# Side-chain preferences of a minibinder against an OmpA family protein

The target was an OmpA family protein from Planctomycetota, possibly a single domain of it: MMRRNLLMVVAGMAVSFSVLGCSNNIETENALLKTENGELRTQYKEATSALQAADDDLSRTRGDLRNEQDRSEALQTALDTRPETINVFENIAGVDVELRDKNLALTVASDLLFNSGSATLKNSAKGTLSNVASALNSTYPNQSIVIMGYTDTDKITKSKFKSNWHLAFDRAWSVRDFLVSKGVNKERIAIESWGPTKPLATKAASRRVDIVVVDD

The starting design was a 90-residue minibinder: SFVLSIDIKNDATGDDPDLSGPLTVDTSSDDPDIENFVIRFQPVEKGDYTVTVTNANGDEESKTVPAKEREQVTVTFELDKDFLDAGSFN

All structures and binding changes were computed predictions, unconfirmed by measurement.

## The first two strands and the loop between them

The first candidate carried D26Y in the binder's second strand. The starting design could not be placed reliably on the target, so D26 had no assignable contacts. The edit seemed to help predicted binding greatly, and this candidate became the current lead. Y26 packed against A190 in a target strand, probably because an aromatic ring covers a small nonpolar side chain better than a carboxylate does.

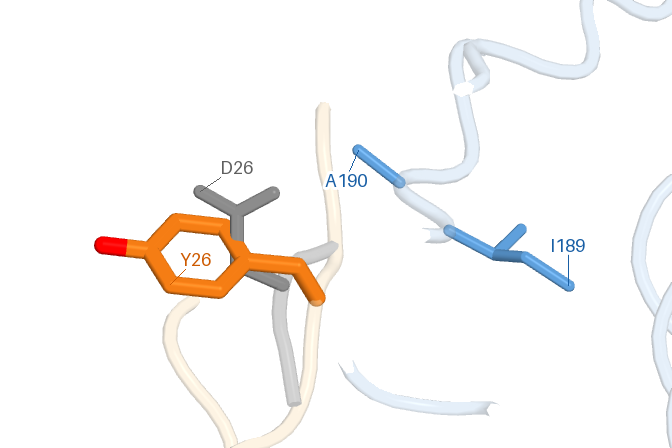
D26Y beside target I189 and A190, with the old side chain in gray, the new one in orange and target residues in blue. In every panel, a dashed line is a polar contact in that particular model; a bond that most other predictions lack is treated as absent in the text.

I6T altered a first-strand isoleucine that rested on target F169. With this edit introduced, binding was predicted to weaken, and I6 was retained. T6 still met F169, but a smaller side chain bearing a hydroxyl was presumably a poorer partner for the nonpolar ring.

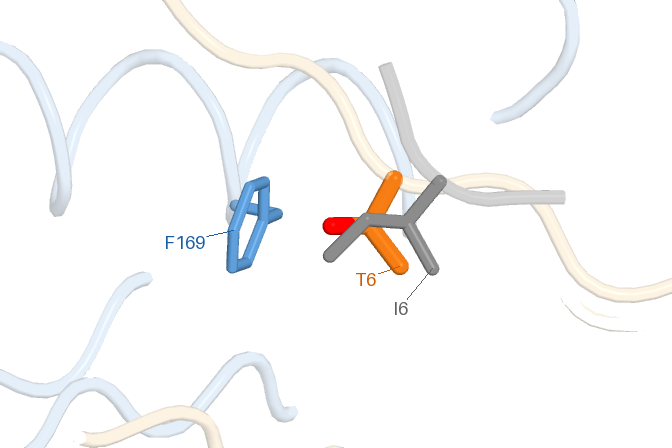
I6T with target F169.

P22Y replaced a loop proline that lay against target E192 and W194. In modelled binding, the variant fell far short of the current lead. Y22 kept both partners, while binder S29 lost its backbone hydrogen bond to target E187. Proline restricts the backbone, so its removal may have disturbed the seating of the strand that follows.

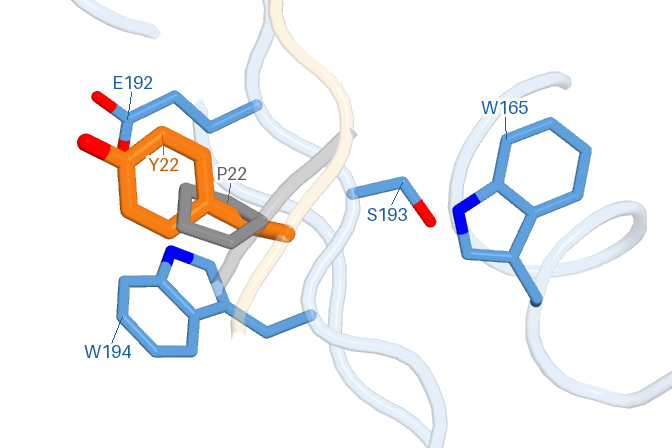
P22Y among target W165, E192, S193 and W194.

The next candidate combined P22L, at the same proline, with S28V, at a second-strand serine that only grazed target E187. The pair appeared to hurt predicted binding severely and was discarded. No dependable binding arrangement remained. Loss of the proline's rigidity was again a plausible cause, although S28V could have contributed.

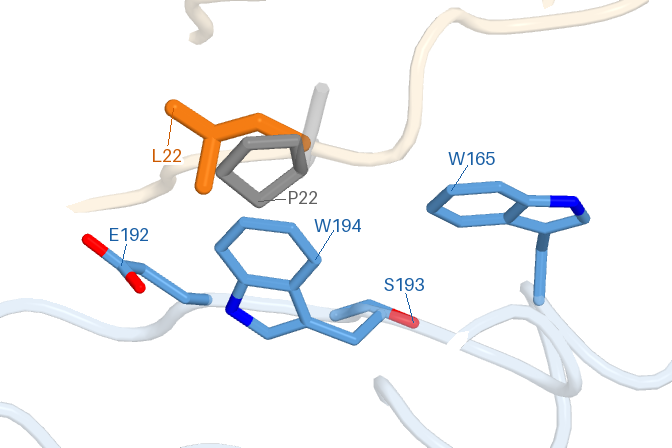
P22L with target W165, E192, S193 and W194.

## Contacts with the target's helices

E35R reversed the charge of a third-strand glutamate that formed a salt bridge with target K186. Once it was introduced, computed binding weakened sharply, so E35 stayed. R35 packed against K186, bringing two positive charges together. The exchange of attraction for repulsion was the likely cost.

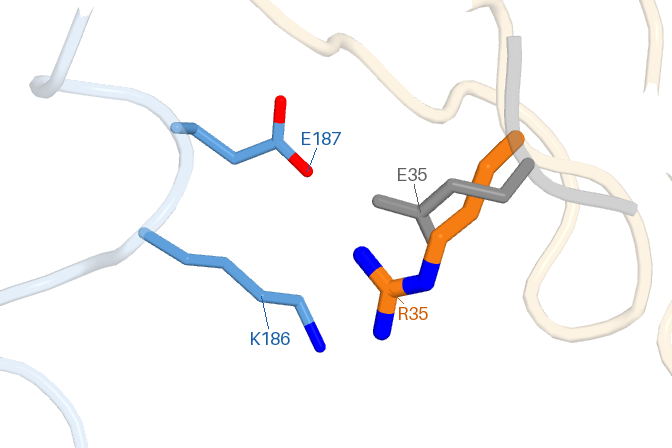
E35R near target K186 and E187.

V25I enlarged a second-strand valine that contacted target F169 and shared a backbone hydrogen bond with target I191. The variant's predicted binding was much poorer than that of the current lead. I25 preserved both interactions, so the contacts did not explain the decline. The added methyl group may have been awkwardly placed.

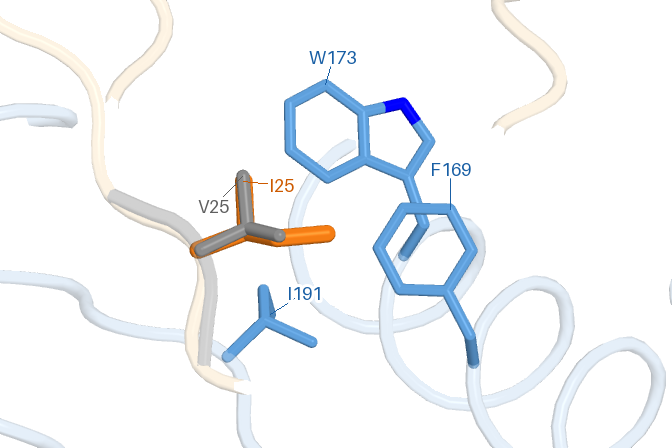
V25I with target F169, W173 and I191.

L19Y changed a loop leucine that leaned on target W165. The edit seemed to matter little for modelled binding and was not carried forward. Y19 also lay against W165, suggesting that either an aliphatic or an aromatic side chain could cover this part of the tryptophan.

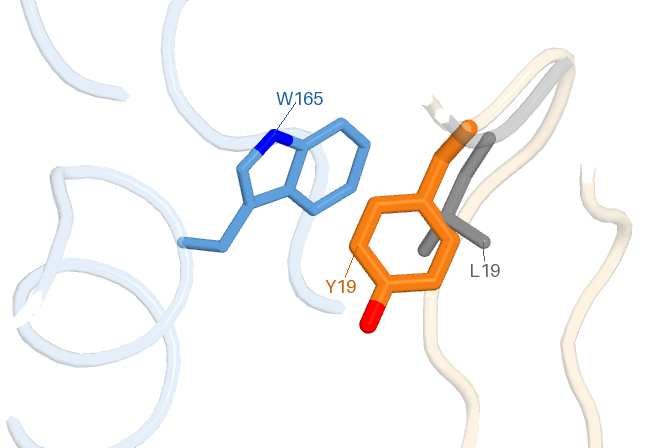
L19Y beside target W165.

V25D put an aspartate in place of the valine that faced target F169. With this substitution, binding was expected to weaken greatly, and the current lead stood. The binder could no longer be positioned with confidence. A carboxylate among aromatic side chains would probably shed water without gaining a compensating partner.

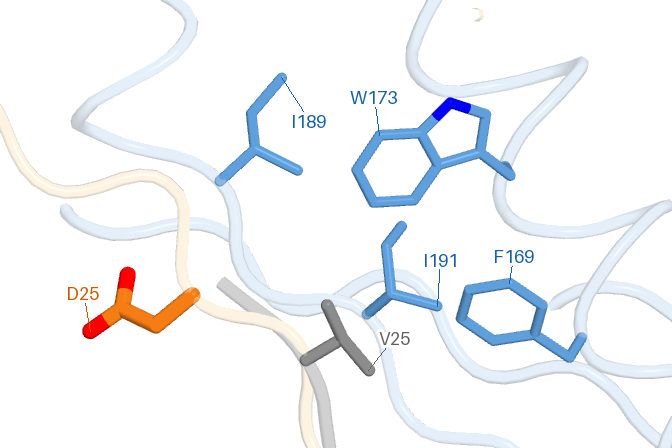
V25D, overlaid on the earlier design's pose, with target F169, W173, I189 and I191.

F2I and V25E were tried together, changing a phenylalanine that packed against target W173 and the valine next to target F169. The variant underperformed the current lead by a wide predicted margin. I2 made no persistent contact, whereas E25 reached both aromatic residues and kept the backbone bond to target I191. A charge in these nonpolar surroundings was the likely problem, as with V25D, but the two edits were not separated.

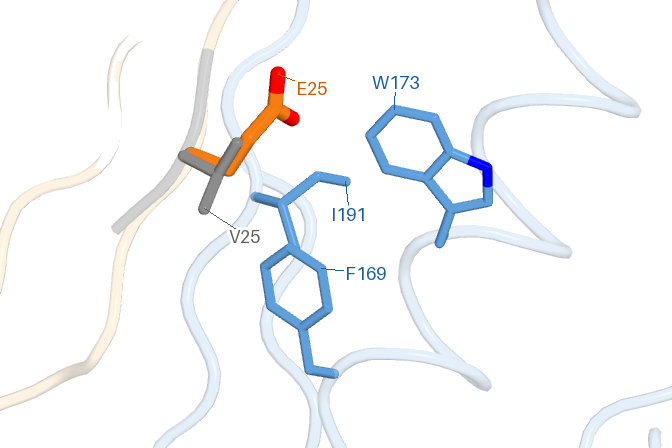
V25E with target F169, W173 and I191.

Another candidate paired F2S with L4I near the binder's N terminus, where F2 met target W173 and L4 had no consistent partner. Together the edits seemed to help predicted binding, and both entered the current lead. S2 lightly touched target W173 and D177, while I4 brushed target F169, D170 and W173. Such faint contacts did not clearly account for the gain, and neither edit could be credited alone.

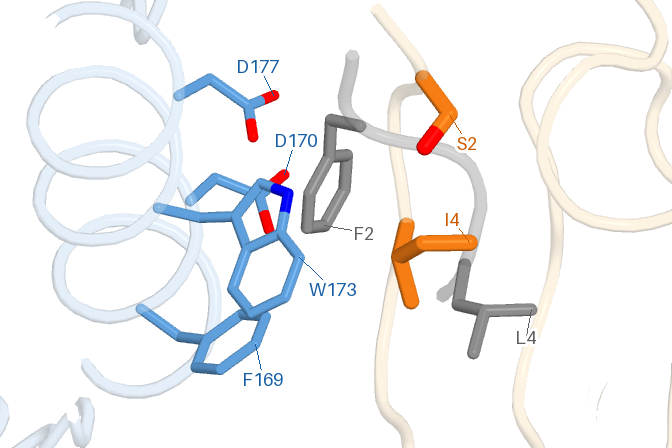
F2S and L4I with target F169, D170, W173 and D177.

## The loop near target W194 and the binder's strands

G21F added a ring at a loop glycine that had scarcely reached target W165 and W194. With it in place, binding was predicted to improve, and the candidate became the current lead. F21 packed against both tryptophans and target T197. Binder D7 also gained packing against target K162, and binder L23 against target W165. The ring probably covered aromatic surface that glycine had left exposed, and may have helped the rest of the binder settle.

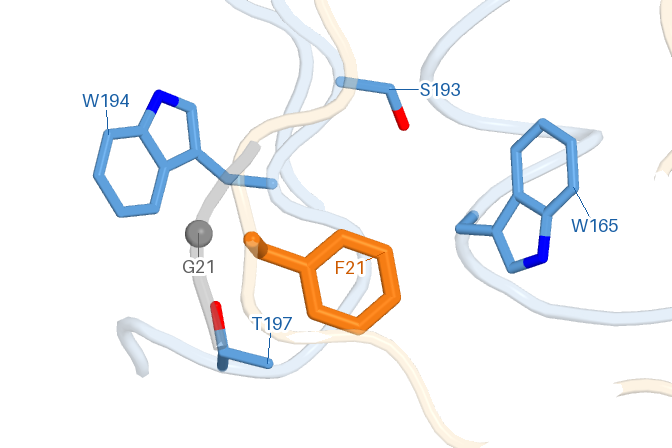
G21F among target W165, S193, W194 and T197.

E35W was combined with N90S. In the current lead, E35 formed salt bridges with target R176 and K186, while the terminal N90 made no lasting contact. The variant's computed binding lagged far behind, and neither edit was kept. W35 only skimmed target R176, K186 and I189, and the binder shifted. Its I4 moved from target W173 to F169, its F37 gained contact with F169 as its I6 lost it, and its D7 stopped packing against target K162. The salt bridges had probably helped fix the binder's orientation, though an effect of N90S could not be excluded.

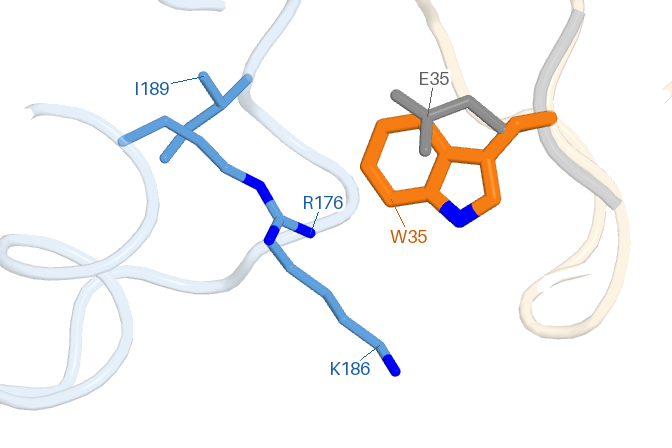
E35W with target R176, K186 and I189, the old binder being superimposed on the new pose.

T24L replaced a second-strand threonine that sat against target E192. The edit appeared very harmful to predicted binding, and T24 was retained. L24 made only glancing contact with target A190, I191 and E192. Binder F21 lost its packing against target W165 and W194, and binder D7 lost its salt bridge to target K162. Threonine is compact, polar and well suited to strands, so it may have fitted beside the glutamate in a way that leucine could not.

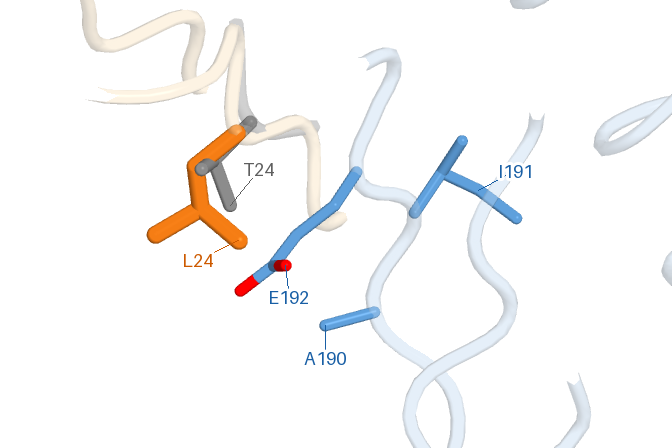
T24L alongside target A190, I191 and E192.

K9Y and P22M changed a first-strand lysine near the like-charged target K162 and the proline that contacted target E192 and W194. When both were introduced, modelled binding weakened greatly, leaving the current lead unchanged. Y9 found no stable partner, and M22 retained only W194. Packing was also lost between binder D7, F21 and L23 and target K162, T197 and W165, respectively. Any relief of charge repulsion was apparently outweighed, perhaps by loosening of the loop, although the individual effects were unknown.

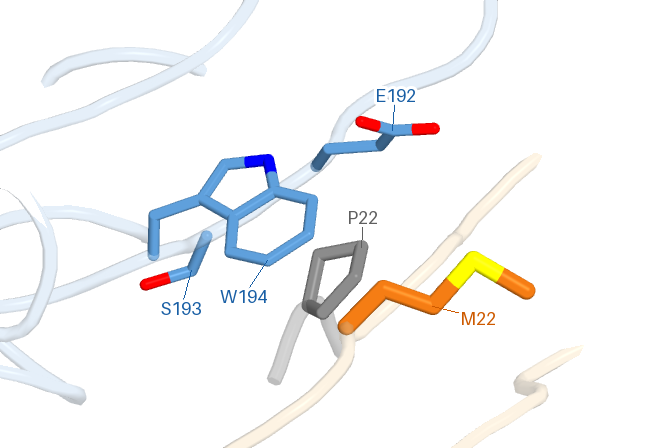
P22M with target E192, S193 and W194.

## Along the strand pairing

I6R and L23R placed arginines at two nonpolar positions. I6 had packed against target F169, while L23 had contacted target W165 and shared a backbone hydrogen bond with target S193. The variant was predicted to bind far less well than the current lead and was set aside. It had no reliable placement on the target. Two long, charged side chains were probably ill suited to this aromatic surface, though either might have been chiefly responsible.

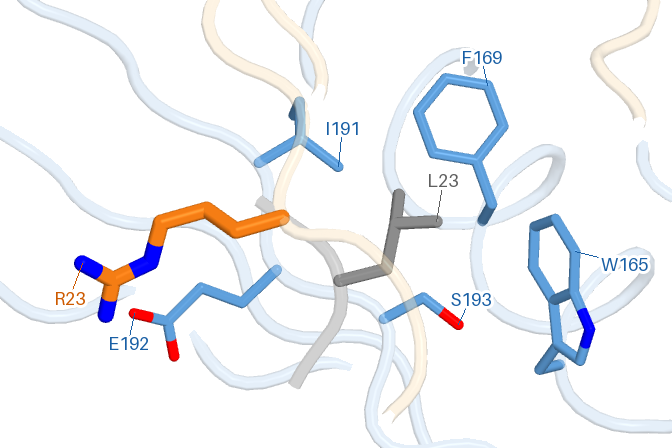
L23R, overlaid on the earlier design's pose, with target W165, F169, I191, E192 and S193.

L23I and V25L reshaped two second-strand residues whose side chains met target W165 and F169 and whose backbones paired with target S193 and I191. The combination seemed to help computed binding, and both edits joined the current lead. I23 kept the contacts of the leucine it replaced. L25 held its backbone bond and its contact with F169, and its packing now extended to target W173 and I191. Leucine branches farther from the backbone than valine or isoleucine and may have filled this space better, but its contribution was not isolated from that of L23I.

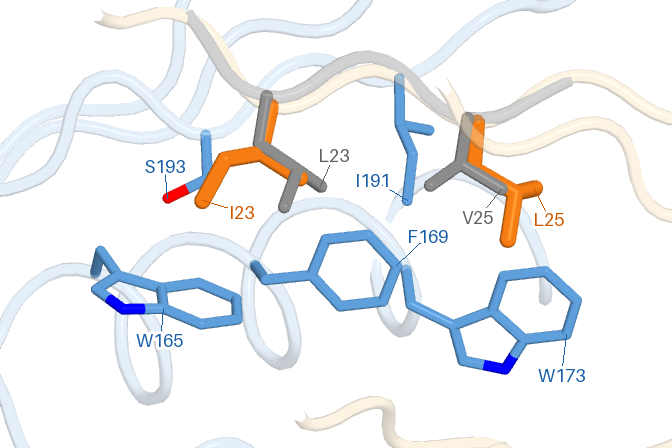
V25L and L23I with target W165, F169, W173, I191 and S193.

T27S and S29K altered the far end of the second strand and the loop beyond it, where T27 formed a hydrogen bond to target R176 and S29 a backbone hydrogen bond to target E187. With these edits, binding was expected to fall steeply, and neither was adopted. Both bonds persisted, leaving the result unexplained by contacts. Serine's weaker preference for strands, or a new positive charge in the region of target K186, might have played a part.

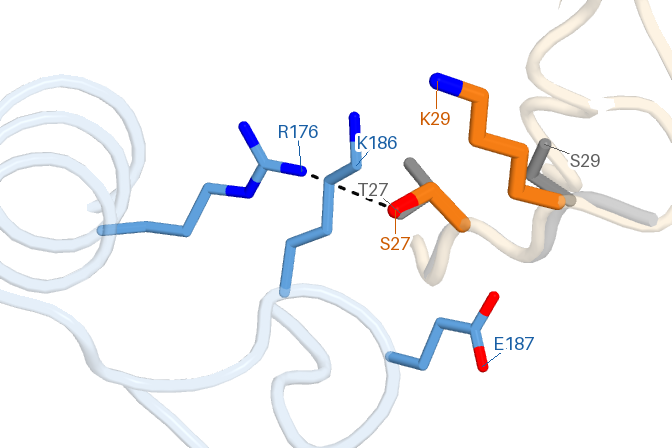
T27S and S29K near target R176, K186 and E187.

F21A and L25I changed the phenylalanine that covered target W165, W194 and T197 and the leucine that contacted target F169, W173 and I191. The variant's predicted binding trailed the current lead by a large margin. A21 had no sustained contact, and I25 packed only against F169, though its backbone bond survived. Binder D7 lost its packing and salt bridge with target K162, and binder I8 lost its packing against target W165. Both edits probably contributed by reducing nonpolar coverage, in keeping with the earlier results at these positions.

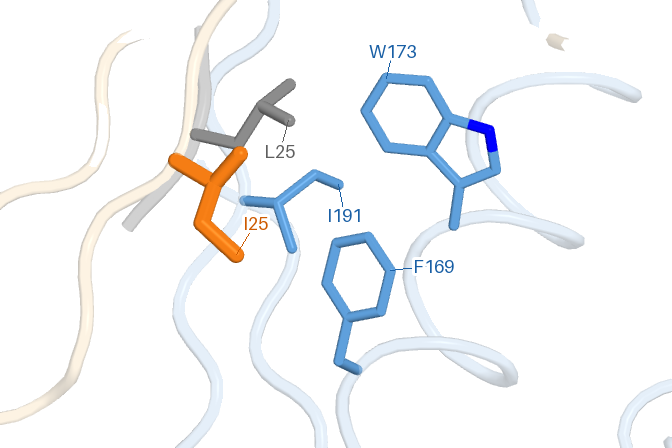
L25I with target F169, W173 and I191.

## The interface as a whole

The best design overall was the candidate that introduced L23I and V25L, which also carried F2S, L4I, G21F and D26Y. It was predicted to bind far better than the starting design, and its interface was modelled with confidence.

Its sequence was: SSVISIDIKNDATGDDPDLSFPITLYTSSDDPDIENFVIRFQPVEKGDYTVTVTNANGDEESKTVPAKEREQVTVTFELDKDFLDAGSFN

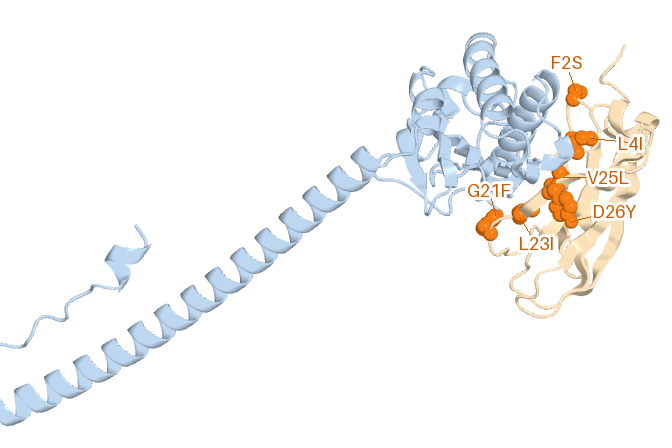
The whole final complex, with the target in pale blue, the binder in pale orange and side chains that differ from the start as orange spheres.

The predictions favored a binder that paired its second strand with the target's, through backbone bonds from positions 23 and 25 to target S193 and I191, while covering the neighboring aromatic residues with nonpolar side chains. Binder I6, I8, L19 and I23 lay against target W165, I6 and L25 against target F169, and I4, L25 and F37 against target W173. Shape appeared to matter at position 25, where leucine, together with I23, was favored and isoleucine was not. The clearest single gains came from aromatic rings at position 21, against target W165 and W194, and at position 26, over target A190.

Around this core, the predictions favored keeping proline at 22, threonine at 24, and the T27 and S29 pair. They also favored glutamate at 35, opposite target R176 and K186, while binder D7 supplied a similar charge match to target K162. They argued against charged side chains on the aromatic face, a shrunken or polar residue at position 6, a positive charge beside target K186, and replacement of the loop proline.